# Fitting a minibinder to a basic protein surface

A surface rich in lysine and arginine poses an awkward chemical problem. Its charges can pair with acidic side chains, but water competes for every pairing, and the flexible stems beneath those charges are hydrocarbon. The site on this target, an archaeal DUF2080 family transposase-associated protein, mixed such basic residues with aromatic, aliphatic and acidic ones.

Target sequence: MSKKPSKALRGKRRWIGCEYEDFETRKELEDYLSVIPVKLYDMDNGRCVISVSLGNYEYVKQKLALGQVVSITSSGKIKLVRERLGLAKRVRKR

Starting minibinder, 83 residues: SLSEEEREEVEEFAEFAKDILEYVKEFETPSAEYMLKDVLEDGDALLRKTGGRSERVVRLYEEVRREYEEVKRRNEEEAAANQ

Co-folded model of the target and the binder:
Amino acid sequence: MSKKPSKALRGKRRWIGCEYEDFETRKELEDYLSVIPVKLYDMDNGRCVISVSLGNYEYVKQKLALGQVVSITSSGKIKLVRERLGLAKRVRKR
Amino acid sequence: SLSEEEREEVEEFAEFAKDILEYVKEFETPSAEYMLKDVLEDGDALLRKTGGRSERVVRLYEEVRREYEEVKRRNEEEAAANQ
């Protein structure tokens, strides 16, 4: 007997780079996004990075298409999303 | 030893942990504590599932945890200074 592979725990994260115009604070944007299964990571001057599980990616993509936060790019690598959004490179002071 | 499913989960965790570590160490971001905590939550679940049998997970988890504690301490110091 062979066991079929389970893919339930292969939830790879997708990072979505987005643009927005009408949110002044992080809390406002978080509240807007709270109705879909995402996590807000970076937010800077009309651009943001959100995290979503692979299992929720298509649902989230559809919901974003209906609203005020516009998906520009996505990747499995968060640094690539940051680069594609054109976010400023702010080196951490150490 | 690890099952095939467990090995795939270890690879995904390692990629996630390394990506977030590199990101938070390179860029100044107010989300650093939150991002590192997110990795630790996944790591906690994976350590529980694998029983610590993957040295890769154990080492990466500890590296993420050390960075998380440093960032958390710094954020707490900044909050206290602003009180």

All structures and outcomes described here were computed predictions, and real binding may differ. Each variant was made from the best design so far, called the template, and compared with it. The template changed only when a variant outranked it.

## The first two helices

Introduced into the template, E5A produced no net change in predicted binding. Near the start of binder helix 1, neither glutamate nor alanine made a lasting contact with the target, so there was apparently little to lose. The replacement was not kept.

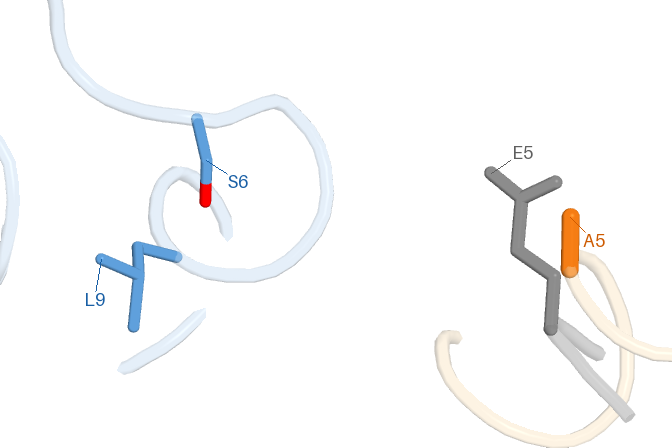
E5A near target S6 and L9, with the old side chain in gray, the new one in orange and target residues in blue. These views use one predicted model apiece and draw its polar contacts as dashes; the text counts only contacts that most of the models share.

After D38W in helix 2, the binder was predicted to bind far more loosely. The aspartate had formed salt bridges with target R13 and K39 and a hydrogen bond to target Y41. Tryptophan put a large, uncharged ring system in its place, and the binder could no longer be placed reliably. In this template, either the lost charge or the added bulk might have been responsible.

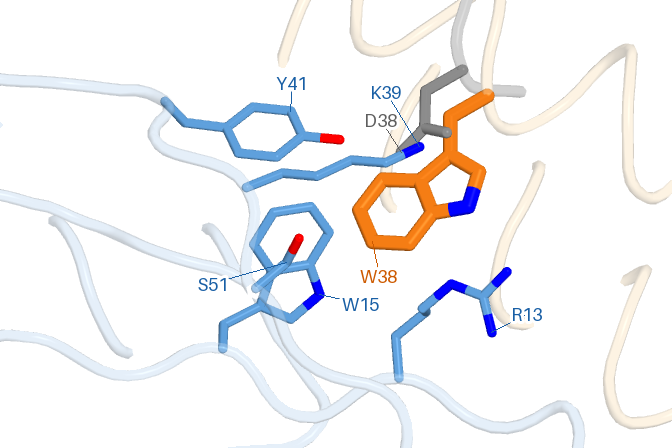
D38W with target R13, W15, K39 and Y41.

The V24Y replacement in helix 1 severely compromised predicted affinity. Valine had hydrogen-bonded to target R92 through its backbone, which tyrosine could in principle also do, so that contact did not explain why the variant lacked a well-defined complex.

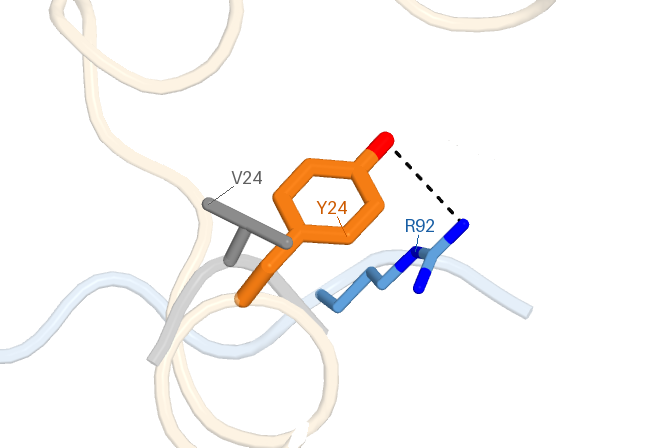
V24Y beside target R92.

Modelled binding after V24W was far worse than that of the template, again without a dependable binding geometry. Since both large aromatics failed where valine offered the target only its backbone, the position may have had little room within the binder itself.

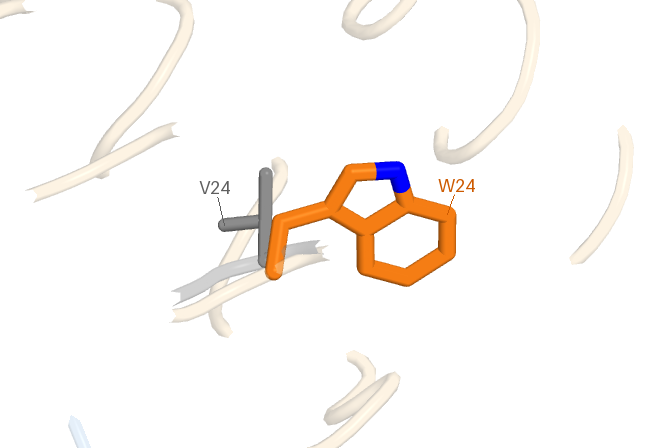
V24W, with no target residue near enough to be drawn.

## The loop and its flanking helices

Placed in the loop after helix 1, T29N produced a large loss in predicted binding. Threonine had hydrogen-bonded to target D42, an acid within this largely basic site. Asparagine can also donate hydrogen bonds, yet no convincing complex emerged, suggesting that the reach or branched shape of threonine mattered.

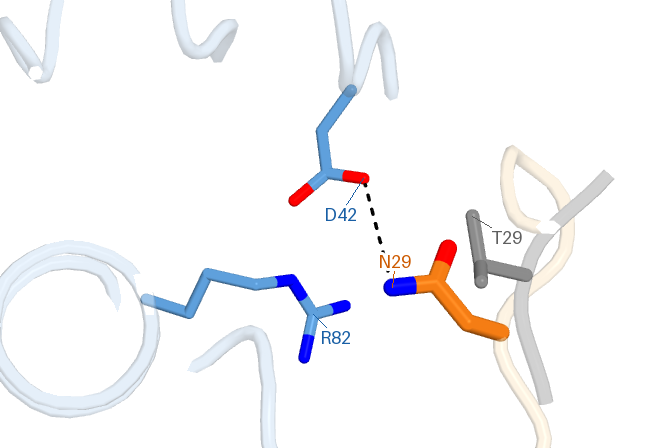
T29N with target D42 and R82.

After Y23N in helix 1, the binder was expected to bind more loosely. The tyrosine had lain against target D42, I78, K79 and R82 while hydrogen-bonding to D42 and R82. Asparagine retained only the bond to R82. Backbone pairings of binder E26 with target R92 and binder E28 with target R90 also vanished, as did the salt bridge from binder E67 to R92. The ring probably both filled this patch and steadied its surroundings.

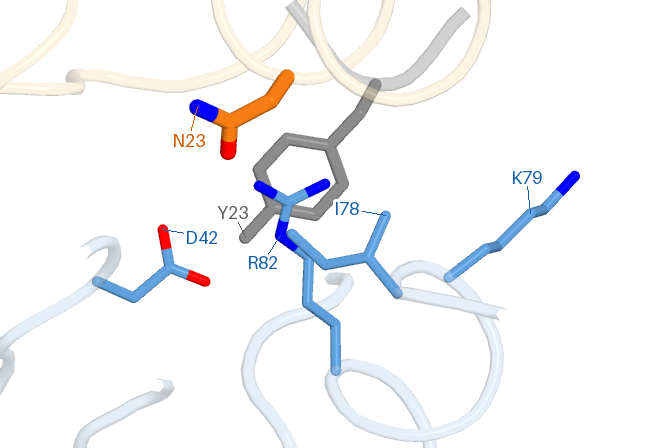
Y23N among target D42, I78, K79 and R82.

Together, S31E in the loop and Y34D and D38E in helix 2 sharply compromised computed affinity. Binder S31 had hydrogen-bonded to target R26 and the backbone of Y41, while binder Y34 and D38 had both engaged target K39 and Y41. The variant had no trustworthy placement. No single replacement could be blamed, but extra negative charge was evidently not enough to suit a basic surface.

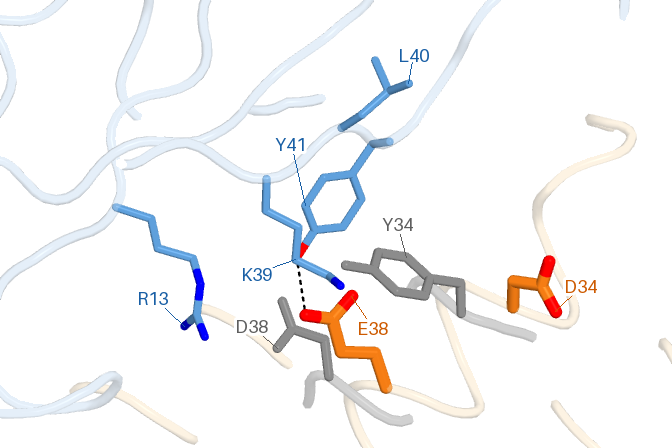
D38E and Y34D with target R13, K39, L40 and Y41.

With F16N, F27N and Y34D, predicted binding was far worse than the template's. In helix 1, F16 had rested on target R13 and W15; in the loop, F27 had met target K79, R82 and K89; and in helix 2, Y34 had covered target K39 and Y41. Exchanging these rings for small polar groups left the complex uncertain, plausibly through lost nonpolar contact, though their effects could not be separated.

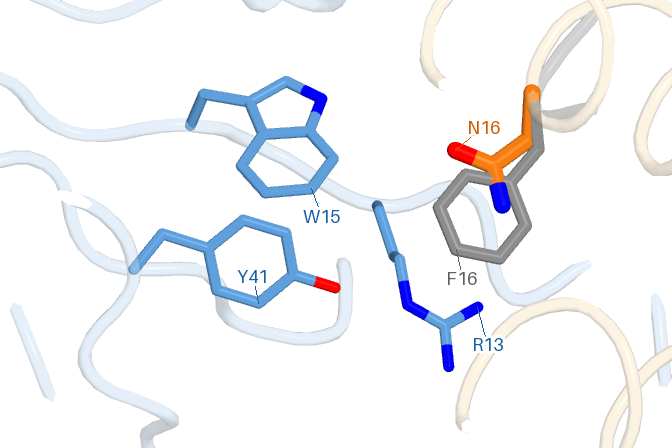
F16N with target R13, W15 and Y41, the variant overlaid on the earlier design's pose.

Introduced alone, F27N produced a large loss in modelled binding, and the binder found no reliable orientation. Phenylalanine can lie along the hydrocarbon stems of residues such as target K79 and R82. A short amide offers little such surface, which probably accounted for the loss.

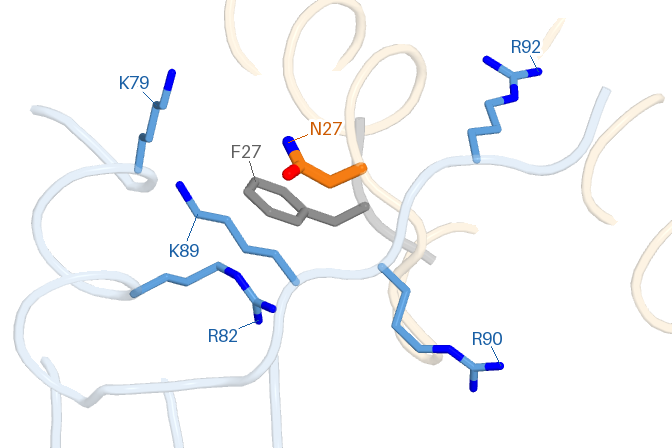
F27N with target K79, R82, K89, R90 and R92.

After E9V, D42E and V71D, one in each helix, the binder was predicted to bind much more weakly. Of the original residues, only binder D42 had steadily engaged the target, through a salt bridge to R13. Glutamate preserved that charge, whereas aspartate in place of V71 might have disturbed the binder's own packing. Without a credible complex, the cause remained open.

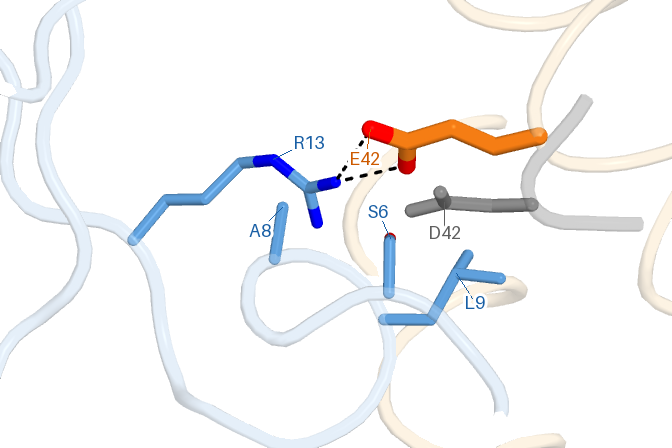
Binder D42E with target S6, A8, L9 and R13.

The combination of D19E, F27N and E28L greatly compromised expected affinity and left the binding mode unresolved. In helix 1, D19 had paired with target K77, and in the loop E28 had bonded backbone to backbone with target R90. F27N had been damaging enough alone, so this variant said little about its companions.

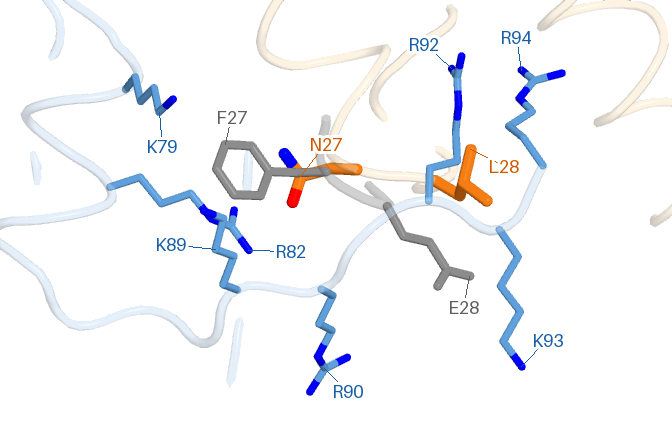
F27N and E28L near target K79, R82, K89 and R90, the variant overlaid on the earlier design's pose.

## The target's early loop and strands

Predicted binding after E12Y in helix 1 was better than that of the template. Glutamate had only grazed target L9, G11 and K12, whereas tyrosine settled against K12, suggesting that a ring made better use of this lysine than an opposite charge had. Elsewhere, binder E28 gained contact with target R92 and binder E41 formed a salt bridge with target K39, while binder F27 lost touch with target K89. E12Y was carried forward.

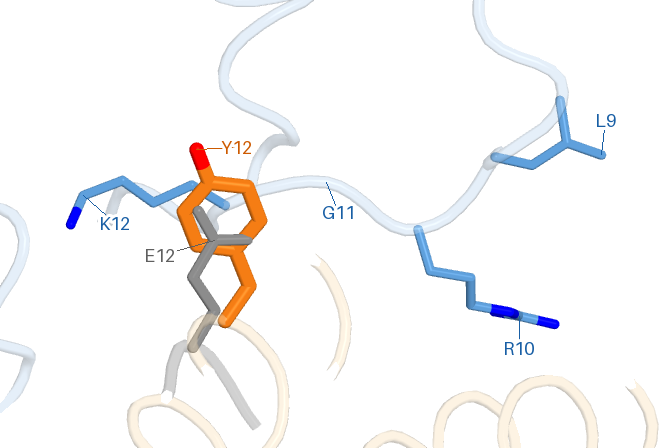
E12Y with target L9, R10, G11 and K12.

Introduced into this new template, D38Y produced a large loss in computed binding. Tyrosine lay against target K39 and Y41 and hydrogen-bonded to the backbone of L40, but gave up the aspartate's salt bridges to R13 and K39. Contacts from binder Y23, T29 and Y34 to target I78, D42 and K39, respectively, also disappeared. In this setting, the new interactions apparently did not repay those losses, and the template kept D38.

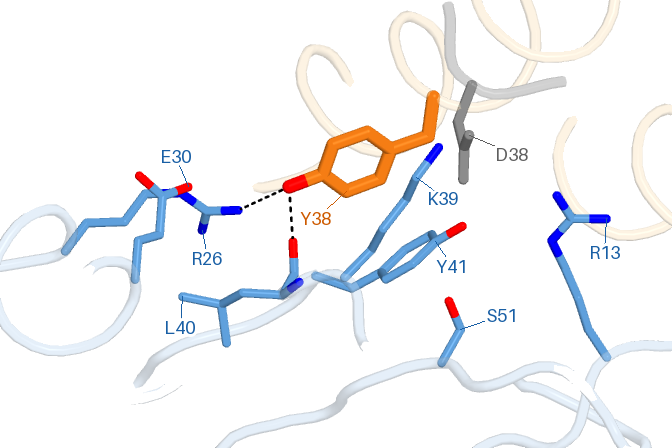
D38Y with target R13, K39, L40 and Y41.

After S31Y in the loop, the binder was expected to bind tighter. Serine's hydrogen bonds gave way to ring packing against target R26, D42 and M43. Binder F16 and I20 also reached target Y41, and binder M35 reached target D42, although binder Y34 parted from target K39. Broader packing seemed to outweigh the lost polar bonds, and S31Y joined E12Y in the template.

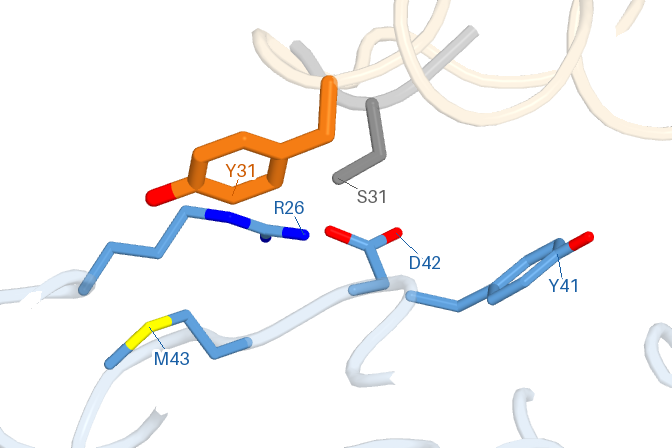
S31Y with target R26, Y41, D42 and M43.

## The end of helix 1 and the face of helix 2

The K25R replacement left predicted affinity about the same. Lysine had merely brushed target R92, and arginine made similarly faint contact with target R90. Backbone hydrogen bonds from binder V24 and E26 to R92 were lost, but so was a close approach between the like charges of binder R74 and target R92. These changes may have offset each other, and K25R was not kept.

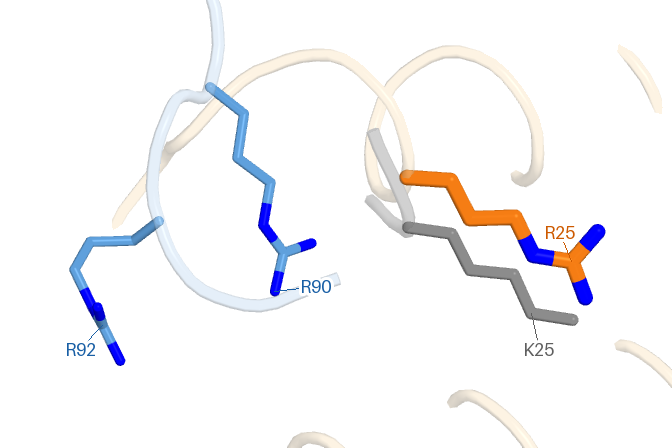
K25R near target R90 and R92.

With K25Q, D38Y and D42E together, modelled binding was better than the template's. Binder Q25 made no persistent target contact, and E42 maintained the salt bridge to target R13. Binder Y38 again traded salt bridges for packing against target K39 and Y41 and a bond to the L40 backbone. Binder Y34 gained contact with target R26, while binder E22 lost its salt bridge to target K79, and binder Y31 and M35 left target D42.

The contrast with D38Y alone suggested a dependence on context. Y31 was now present, and the longer E42 may have reached target R13 more easily beside a bulky ring, but neither explanation was isolated. All three replacements entered the template.

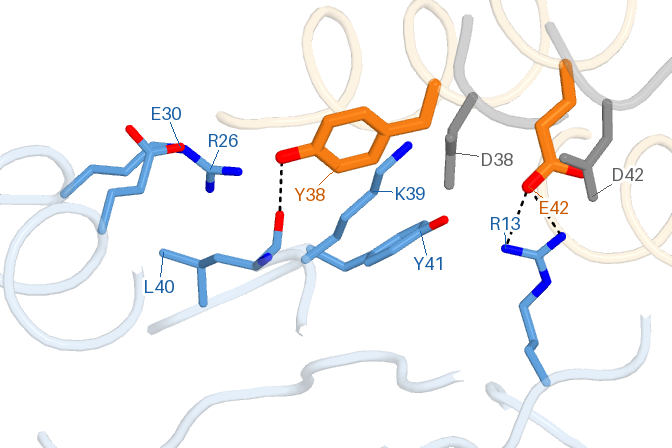
Binder D38Y and D42E with target R13, R26, K39, L40 and Y41.

Introduced into that template, Y38N produced no net change in predicted binding. Asparagine hydrogen-bonded to target K39 and still touched Y41. The binder shifted, bringing its E22 and E26 against target K79 and restoring the E22 salt bridge, which may have compensated for the missing ring. Tyrosine thus appeared dispensable here, although the template retained it.

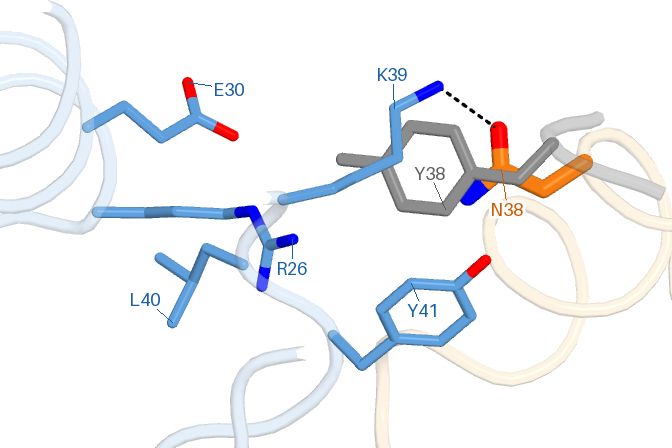
Y38N with target R26, E30, K39, L40 and Y41.

## The whole interface

The best design carried E12Y, K25Q, S31Y, D38Y and D42E. It ranked far above the start in predicted binding, and its interface was modelled with confidence.

Final sequence: SLSEEEREEVEYFAEFAKDILEYVQEFETPYAEYMLKYVLEEGDALLRKTGGRSERVVRLYEEVRREYEEVKRRNEEEAAANQ

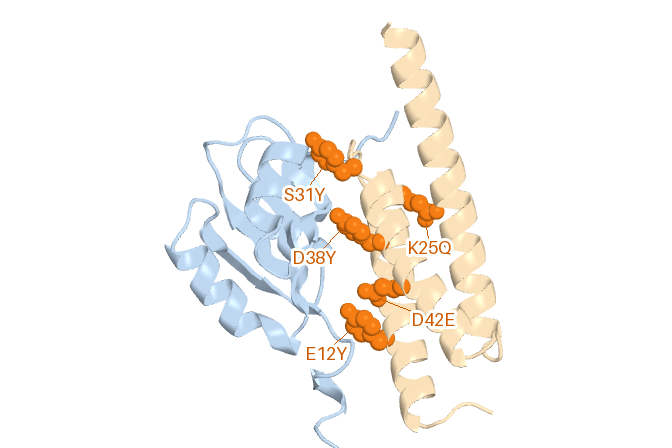
The final complex, with the target in pale blue, the binder in pale orange and side chains that differ from the start as orange spheres.

Overall, the predictions favored aromatic rings laid against the target's basic side chains. Single replacements gave the clearest support to binder Y12 at target K12, Y23 at target I78 and R82, F27 at target K79 and R82, and Y31 at target R26 and M43. Binder F16, I20 and M35 supplied nonpolar cover for the patch formed by target W15 and Y41, though none was varied alone.

Around this packing, the favored design placed acids at binder positions 8, 15, 19, 26 and 42, facing target R10, K77, K79 and R13. It also offered hydrogen bonds from binder Y23 and T29 to target D42. Position 38 depended on its surroundings: aspartate was preferred in the earlier templates, while tyrosine and asparagine served about equally alongside Q25, Y31 and E42.

The predictions disfavored large aromatics at binder position 24, asparagine at 23, 27 or 29, and the wholesale addition of acids around the start of helix 2. They favored a binder that covered the stems of the target's lysines and arginines with rings and set its acids where they could reach the charged tips.